The target is a glutathione S-transferase domain protein from Cyanobacteriota.

Target sequence: MEAITMELLYRIAPVADVHAAKAQGYFESADLAAEGFIHCSFLHQVIGVSRRHYAGQQGLVLFSIDPAAVDCEIRVENTSGGTELYPHIYGRVPWAAVKQVYEDTYDQAGMFTLPVELR

Starting nanobody (VHH) sequence, numbered sequentially along the chain: QVQLQESGGGLVQAGGSLRLSCAASGRTVSDLFVGWFRQAPGKEREFVAAIVARVRMTYDADSVKGRFAISRDNAKNTVYLQMNSLKPEDTAVYYCAAATKYRPLVRPGDYDYWGQGTQVTVSS

Predicted starting complex, target first:
């Protein structure tokens, strides 16, 4: 059988929320409560999301999610009226699904940037 | 080798529902990336929906969001497209397609295997 390789999902979040998620065993967020799903990105969408939705914020980290370890529906859809489809997770993210947390997420000017490993 | 056979098309009034089936053979459907496309006369094939191998992850085109749902039944080795709130502009030949490797899944060129299509006609 050929191996199946999946693109990872990415989430920008306050470091405190990631710490809470590790301690409680799952990640959840205000968008899950308000909209019924967690907004995520594919890698190539992360910087654009940082500019549109997180401008001027500090203390943000990036974490990757293995979609095969998520136990709820994931829909790649357009809910914002733009031209791109984004992955949305319709439930909590089990901590076991978090592959890596990246904390090197700001450049010298204080702008959110991709961690070196992801460039 | 993967072979795909669509069924479930037909004539339906606007506002109605149909469920299309895509029966796969030659490979377990849970190992396939399966997409639905449609083609109206004189138009190019348009992406409708896709489901990702082994994962509860789906893609929906804007034109069908909230009305169509793709799903997979591993026991029957079949992918379904549930079509609700049908409109005359949904009239097309619907094609099932499959890939064995990950790709963006929204373009016809992302898929290696194709069914022969099933006609859906939505009347006013």
């Amino acid at each position: 059988m050929e191996a199946i390789t999946m693109e990872l999902l990415y989430r920008i979040a306050p470091v405190a929320d990631v710490h809470a998620a590790k301690a409680q065993g799952y990640f959840e967020s205000a968008d899950l409560a308000a909209e019924g799903f967690i907004h995520c990105s594919f890698l190539h969408q992360v910087i654009g999301v940082s500019r549109r939705h997180y401008a001027g914020q500090q203390g943000l980290v990036l974490f990757s999610i293995d979609p095969a370890a998520v136990d709820c529906e994931i829909r790649v859809e357009n809910t914002s009226g733009g031209t791109e489809l984004y992955p949305h997770i319709y439930g909590r993210v089990p901590w076991a699904a978090v592959k890596q947390v990246y904390e090197d997420t700001y450049d010298q000017a204080g702008m959110f940037t991709l961690p070196v490993e992801l460039r | 080798q993967v072979q795909l056979q669509e069924s479930g098309g037909g004539l339906v009034q606007a506002g109605g529902s149909l469920r299309l089936s895509c029966a796969a053979s030659g490979r377990t459907v849970s190992d396939l990336f399966v997409g639905w496309f449609r083609q109206a006369p004189g138009k190019e094939r348009e992406f409708v929906a896709a489901i990702v191998a082994r994962v509860r992850m789906t893609y929906d085109a804007d034109s069908v969001k909230g009305r169509f749902a793709i799903s997979r039944d591993n026991a029957k080795n079949t992918v379904y497209l549930q079509m609700n709130s049908l409109k005359p502009e949904d009239t097309a030949v619907y094609y099932c397609a499959a890939a064995t490797k990950y790709r963006p899944l929204v373009r016809p060129g992302d898929y290696d295997y194709w069914g022969q299509g099933t006609q859906v006609t939505v009347s006013s």

All structures and binding effects described here come from computation, and none has been measured.

## Candidate 1: positions 57 and 59

Met57Ser + Tyr59Thr shortens two side chains in the binder's CDR2. Met57 rests against target Phe42, Ile74 and Val76, and binder Tyr59 also touches Val76. In the starting design, the pair seems highly unfavorable to predicted binding. No reliable bound arrangement emerges, possibly because small polar groups cannot cover this hydrophobic patch. The starting design remains the parent sequence, on which the next candidate is built.

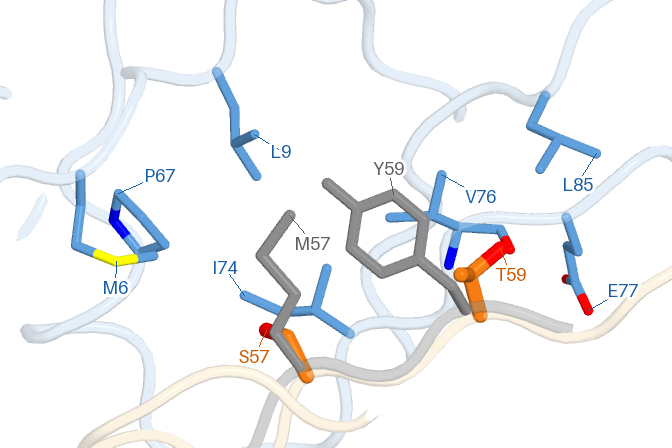
Met57Ser + Tyr59Thr laid onto the earlier design's pose near target Ile74 and Val76, with old side chains gray, new ones orange and target residues blue. These views use one predicted model apiece and draw its polar contacts as dashes; a bond that most other predictions lack is treated as absent in the text.

## Candidate 2: positions 56 and 100

Arg56Ser + Thr100Gln alters CDR2 and CDR3. Binder Arg56 lies against target Cys72 and shares a backbone hydrogen bond with Ile74, while binder Thr100 only grazes target Ile4. With these replacements, predicted binding comes out much weaker than for the parent sequence. The candidate cannot be placed confidently on the target, so no contacts reveal which replacement is responsible. Neither is kept.

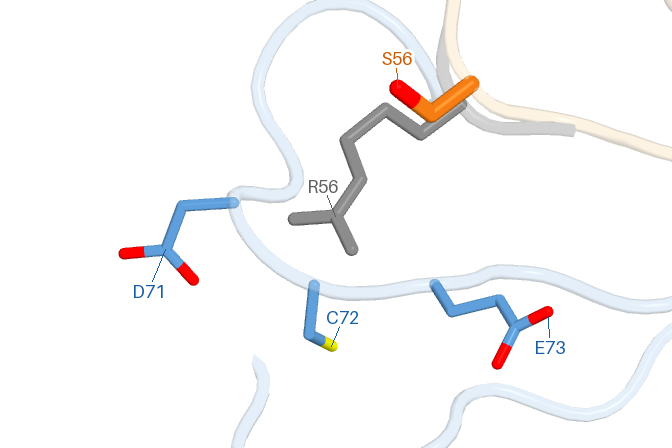
Arg56Ser beside target Asp71, Cys72 and Glu73.

## Candidate 3: positions 33 and 59

Phe33Tyr + Tyr59Leu adds a hydroxyl to a CDR1 ring that touches target Ile4 and Met6, and removes the CDR2 ring on target Val76. This set is computed to underperform the parent sequence by a wide margin and is dropped. The complex is too uncertain to interpret. Either a poorly accommodated hydroxyl or the missing ring could account for the loss.

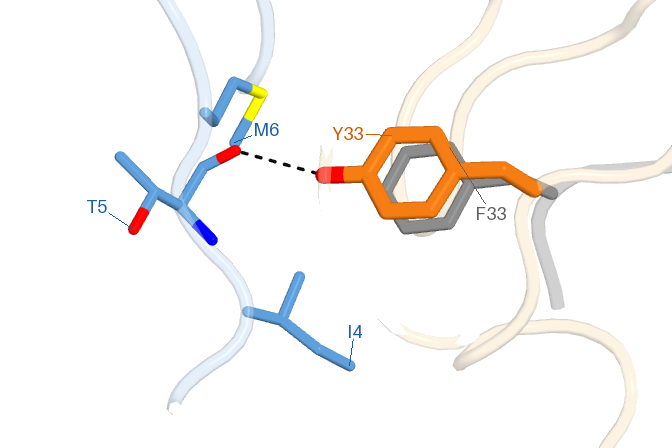
Phe33Tyr beside target Ile4, Thr5 and Met6.

## Candidate 4: positions 33 and 102

Phe33His + Tyr102Trp changes two binder aromatics facing the target's N-terminal segment. Phe33 contacts target Ile4 and Met6, and Tyr102 in CDR3 touches and hydrogen-bonds to target Glu7. With both swapped in, the nanobody ends up a stronger predicted binder and becomes the parent sequence.

Binder His33 hydrogen-bonds to the backbone of target Thr5. Binder Trp102 bonds to Thr5 through its own backbone and lies against target Thr5, Met6, Glu7 and Phe42. Contacts from binder Asp31 to target Met1 and binder Lys65 to target Glu77 disappear. The broader ring and new hydrogen bonds plausibly outweigh these losses, although this candidate does not separate the two replacements.

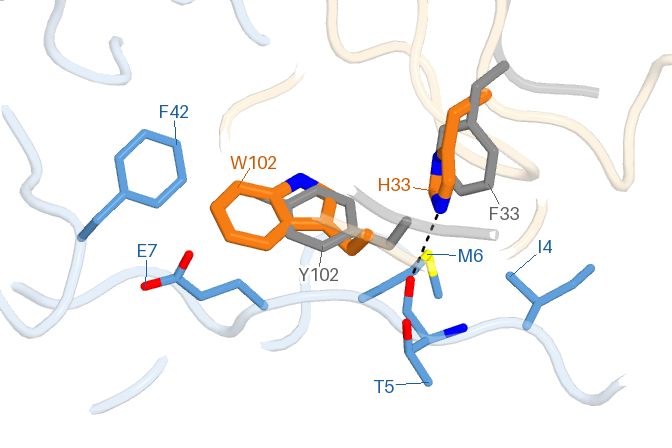
Phe33His + Tyr102Trp with target Ile4, Thr5, Met6, Glu7 and Phe42.

## Candidate 5: position 58

Thr58Gln replaces a CDR2 residue whose backbone pairs with those of target Ile74 and Val76. The candidate is predicted to bind more tightly than the parent sequence, and Gln58 is carried forward. It keeps the same backbone bonds, while binder Trp102 stops packing against target Thr5. The contacts do not explain the gain.

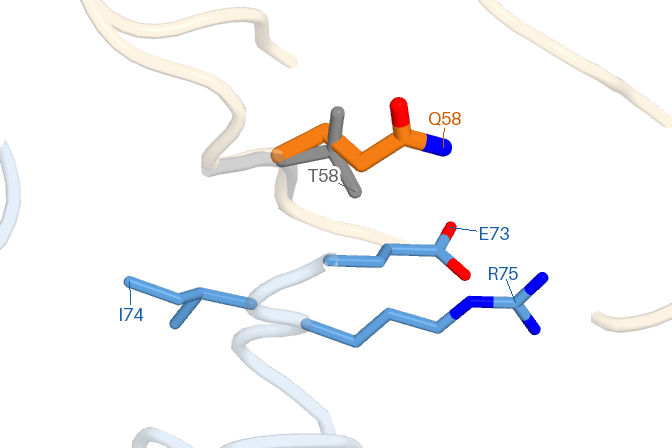
Thr58Gln alongside target Glu73, Ile74 and Arg75.

## Candidate 6: positions 32 and 59

Leu32Trp + Tyr59Met enlarges a CDR1 residue that brushes target Ile4 and exchanges the ring on target Val76 for a flexible chain. In the parent sequence, the combination appears strongly unfavorable to modelled binding and is not kept.

Binder Trp32 finds no lasting contact, while Met59 still reaches target Val76. Binder Trp102 gains a hydrogen bond to target Glu7, but binder Arg27, Met57 and Asp60 lose interactions with target Glu2, Phe42 and Val76, respectively. Either replacement may be unsettling its neighbors.

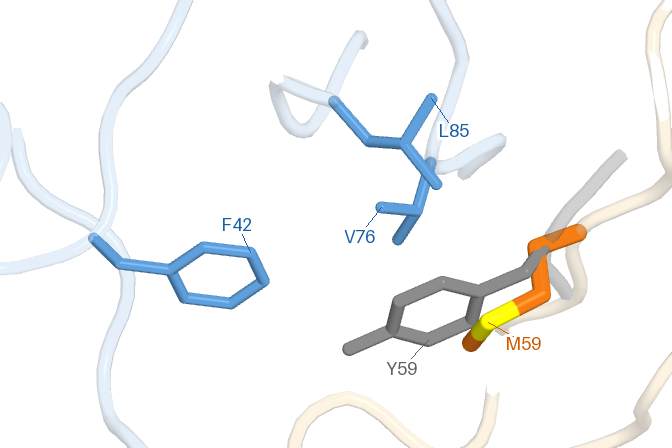
Tyr59Met near target Phe42, Val76 and Leu85.

## Candidate 7: positions 31 and 57

Asp31His + Met57Arg changes a CDR1 residue that skims target Ile4 and the methionine seated on target Phe42, Ile74 and Val76. Computed binding comes out far weaker than for the parent sequence, which is retained. No dependable pose is found. Placing a charge on a hydrophobic patch is probably costly, and candidate 1 also fits a need for methionine here, though neither changes position 57 alone.

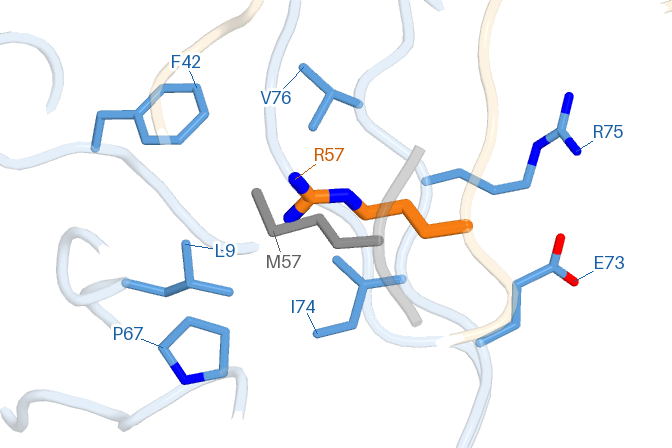
Met57Arg among target Leu9, Phe42, Ile74 and Val76.

## Candidate 8: position 32

Leu32Asp puts an acid in place of the binder leucine that lightly touches target Ile4. It falls far short of the parent sequence in the predictions and is discarded.

Asp32 makes no stable contact with the target. Binder Val52 gains contact with target Met6, but binder Arg27 releases target Met1 and Glu2, and binder His33 loses its bond to target Thr5. Leucine may therefore help hold CDR1 in shape despite scarcely meeting the target itself.

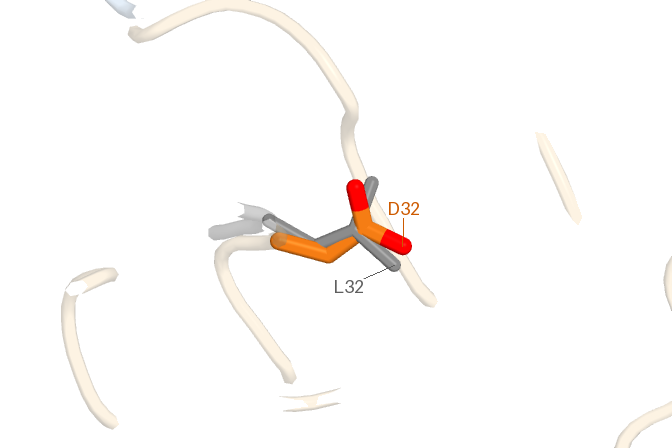
Leu32Asp, with no target residue near enough to be drawn.

## Candidate 9: position 59

Tyr59Ile exchanges the binder ring on target Val76 for a branched aliphatic group. The nanobody ends up a much weaker predicted binder, so tyrosine stays. Ile59 still touches target Val76, yet the changes at binder Arg27, His33 and Val52 seen in candidate 8 recur. Hydrophobicity alone seems insufficient at position 59, and a flat ring may matter. The local contacts do not explain why CDR1 is affected.

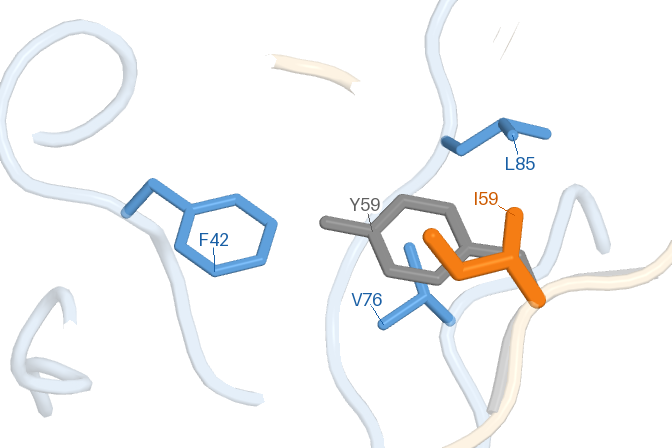
Tyr59Ile near target Phe42, Val76 and Leu85.

## Candidate 10: positions 59 and 100

Tyr59Leu + Thr100Gly removes the ring on target Val76 and a CDR3 side chain. In the current parent sequence, Thr100 hydrogen-bonds to target Glu2, touches Ile4 and pairs with the Thr5 backbone. The candidate is expected to bind far more loosely and is set aside.

Binder Leu59 keeps its contact with target Val76, whereas Gly100 merely grazes target Ile4. Binder Arg27 and His33 again lose their N-terminal contacts, despite gains by binder Val52 at target Met6 and binder Trp102 at target Glu7. The lost ring and lost threonine bonds may both contribute.

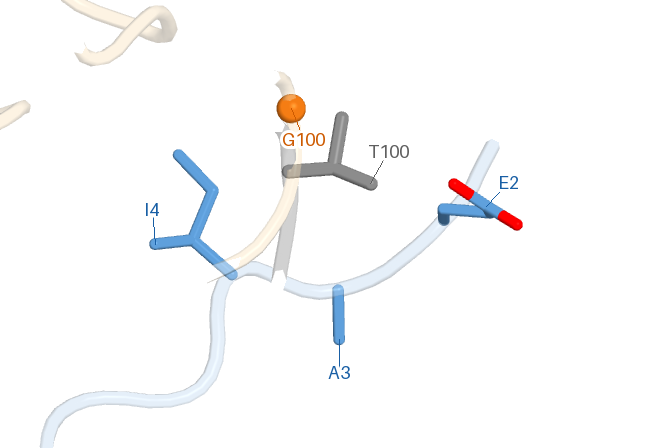
Thr100Gly beside target Glu2, Ala3 and Ile4.

## Candidate 11: positions 27 and 102

Arg27Tyr + Trp102Tyr alters CDR1 and CDR3. Binder Arg27 touches target Met1 and bonds to the Glu2 backbone, while binder Trp102 bonds to target Thr5 and covers Met6, Glu7 and Phe42. The pair seems very unfavorable to predicted binding, and the parent sequence stands.

Binder Tyr27 hardly reaches target Met1, and Tyr102 has no persistent partner. Binder His33 and Thr100 lose their hydrogen bonds to the target, although Val52 picks up target Met6. The hold on the N-terminal segment appears to loosen as a whole.

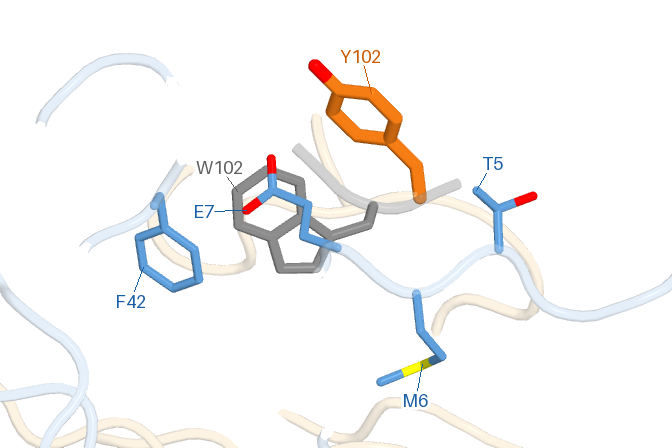
Trp102Tyr with target Thr5, Met6, Glu7 and Phe42.

## Candidate 12: position 102

Trp102Tyr alone restores the starting residue at the binder position that now meets target Thr5, Met6, Glu7 and Phe42. With it, modelled binding comes out weaker than for the parent sequence, so tryptophan is kept.

Tyr102 touches target Met6 and Glu7 but loses Phe42 and the bonds to Thr5. Binder His33 and Thr100 also release Thr5, and binder Arg27 leaves target Met1. The larger ring probably stabilizes this network. The greater drop in candidate 11 suggests that Arg27 contributes as well.

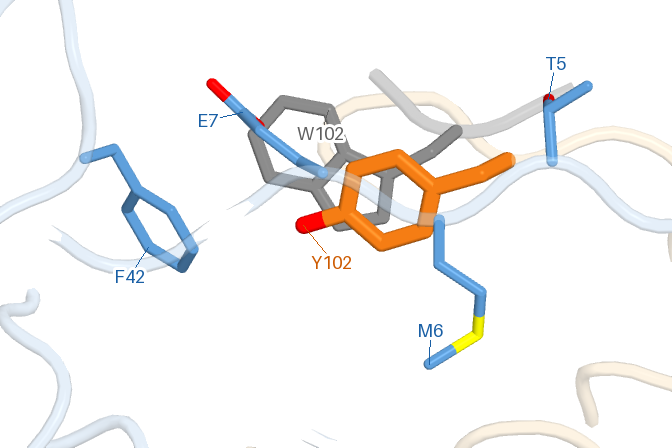
Trp102Tyr beside target Thr5, Met6, Glu7 and Phe42.

## Candidate 13: positions 32 and 58

Leu32Tyr + Gln58Trp introduces two aromatics. Binder Leu32 brushes target Ile4, and binder Gln58 pairs with the backbone of target Ile74 and Val76. The set is predicted to underperform the parent sequence and is not adopted.

Binder Trp58 keeps the pairing and adds contacts with target Glu73 and Arg75, while binder Val52 and Met57 gain target Met6 and Leu9, respectively. However, binder Tyr32 only skims target Met1, and Arg27 loses its bond to target Glu2. A disturbed CDR1 may outweigh the added packing, but neither replacement is tested alone.

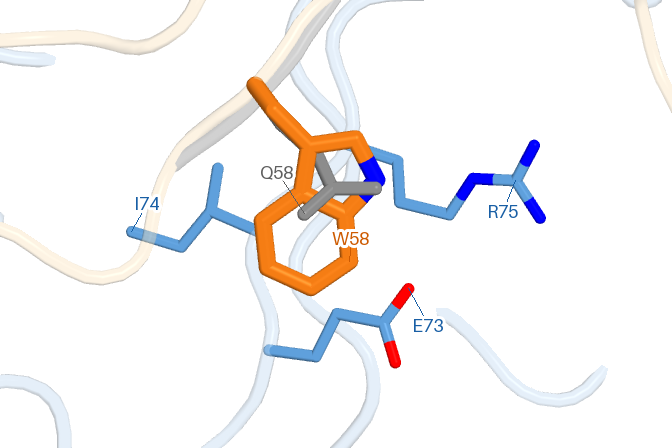
Gln58Trp alongside target Glu73, Ile74 and Arg75.

## Candidate 14: positions 104 and 107

Pro104Gly + Arg107Ser changes two CDR3 residues that have no consistent contact with the target. Swapping them in yields a stronger predicted binder, which becomes the parent sequence. Neither new residue engages the target steadily, so contacts offer no explanation. A more flexible or less positively charged loop might settle more easily, but this is conjecture.

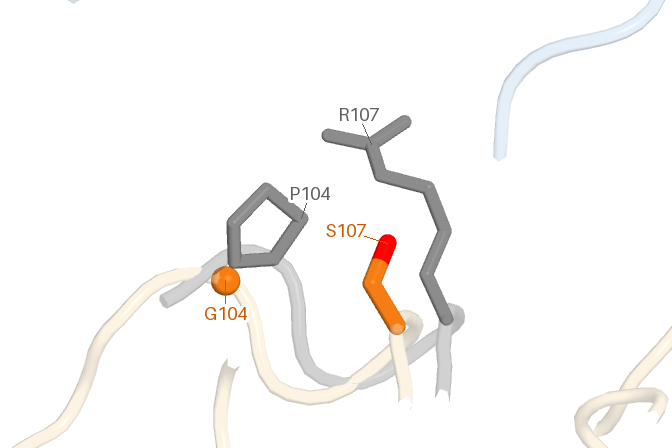
Pro104Gly + Arg107Ser, with no target residue close enough to show.

## Candidate 15: positions 55 and 59

Val55Pro + Tyr59Asp replaces a CDR2 valine touching target Met6 and Ala68, along with the ring on target Val76. Predicted binding is far looser than for the parent sequence, and both are dropped. No trustworthy complex emerges. Proline may distort the loop, and aspartate would bring a charge to a nonpolar surface.

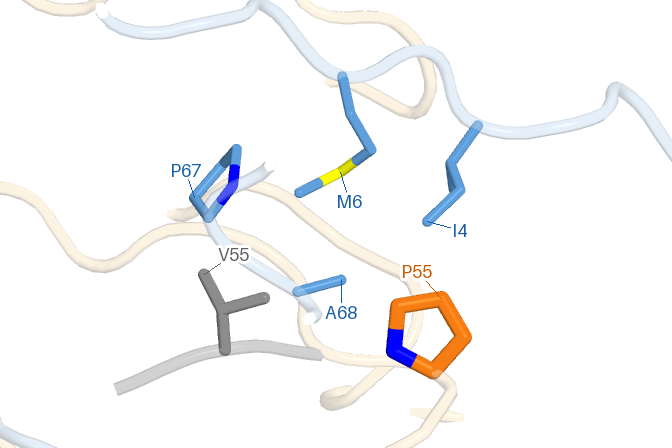
Val55Pro laid onto the earlier design's pose, near target Ile4, Met6, Pro67 and Ala68.

## Candidate 16: positions 59 and 100

Tyr59Arg + Thr100Arg replaces the binder ring on target Val76 and the threonine that engages target Glu2, Ile4 and Thr5. In the parent sequence, the two arginines appear highly unfavorable to computed binding and are not retained. The bound arrangement is unresolved. Long charged chains may fit neither site, even with the target's acidic Glu2 nearby.

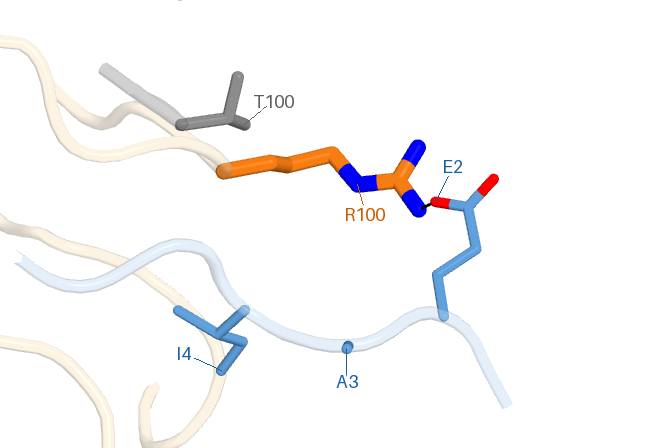
Thr100Arg beside target Glu2, Ala3 and Ile4.

## Candidate 17: position 59

Tyr59Phe removes only the hydroxyl from the binder ring on target Val76. With this replacement, predicted binding comes out stronger than for the parent sequence, and it is kept. Phe59 contacts both target Phe42 and Val76, while binder Thr100 no longer packs against target Ile4. Phenylalanine probably suits the patch because it is less polar than tyrosine yet preserves the ring that every other replacement here removes.

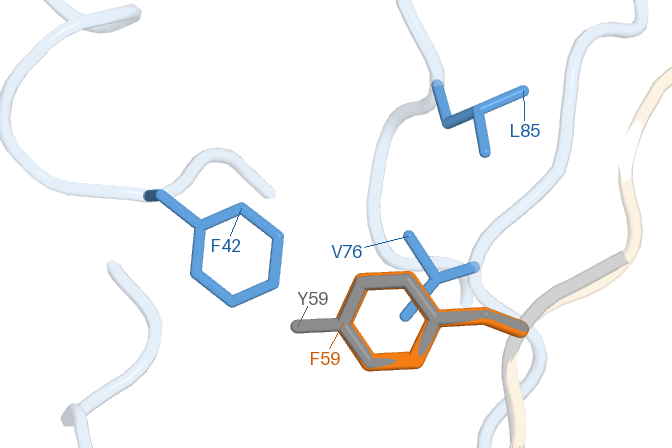
Tyr59Phe near target Phe42, Val76 and Leu85.

## The resulting design

Candidate 17 is the best design overall and is predicted to bind far better than the start. It carries Phe33His + Thr58Gln + Tyr59Phe + Tyr102Trp + Pro104Gly + Arg107Ser, and its interface is modelled with confidence.

Final sequence: QVQLQESGGGLVQAGGSLRLSCAASGRTVSDLHVGWFRQAPGKEREFVAAIVARVRMQFDADSVKGRFAISRDNAKNTVYLQMNSLKPEDTAVYYCAAATKWRGLVSPGDYDYWGQGTQVTVSS

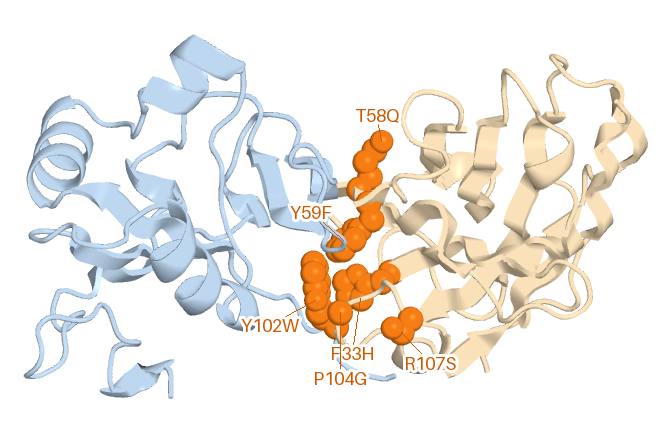
The whole final complex, with the target pale blue, the binder pale orange and side chains that differ from the start as orange spheres.

## What the predictions favor

The predictions favor a binder that holds two neighboring parts of this target. At the first, binder positions 56, 58 and 60 pair through their backbones with the target strand containing Ile74 and Val76. Glutamine is preferred to threonine at 58. Binder Met57 and an aromatic ring at 59, preferably phenylalanine, cover the hydrophobic patch of target Phe42, Ile74 and Val76.

At the second, the target's N-terminal segment, hydrogen bonding is prominent. Binder Arg27, Thr100 and Tyr113 bond to target Glu2, and binder His33, Thr100 and Trp102 to target Thr5. Tryptophan is favored over tyrosine at 102, where it spans target Met6, Glu7 and Phe42. Among binder residues with little direct contact, the predictions favor keeping Leu32 and taking Gly104 and Ser107 together.

The clearest choices to avoid are aspartate at binder position 32, isoleucine at 59 and tyrosine at 102, each unfavorable alone. Other nonaromatic residues at 59, and the replacements tried at 27, 31, 55, 56, 57 and 100, accompany large predicted losses, but only in pairs, so their individual costs remain uncertain.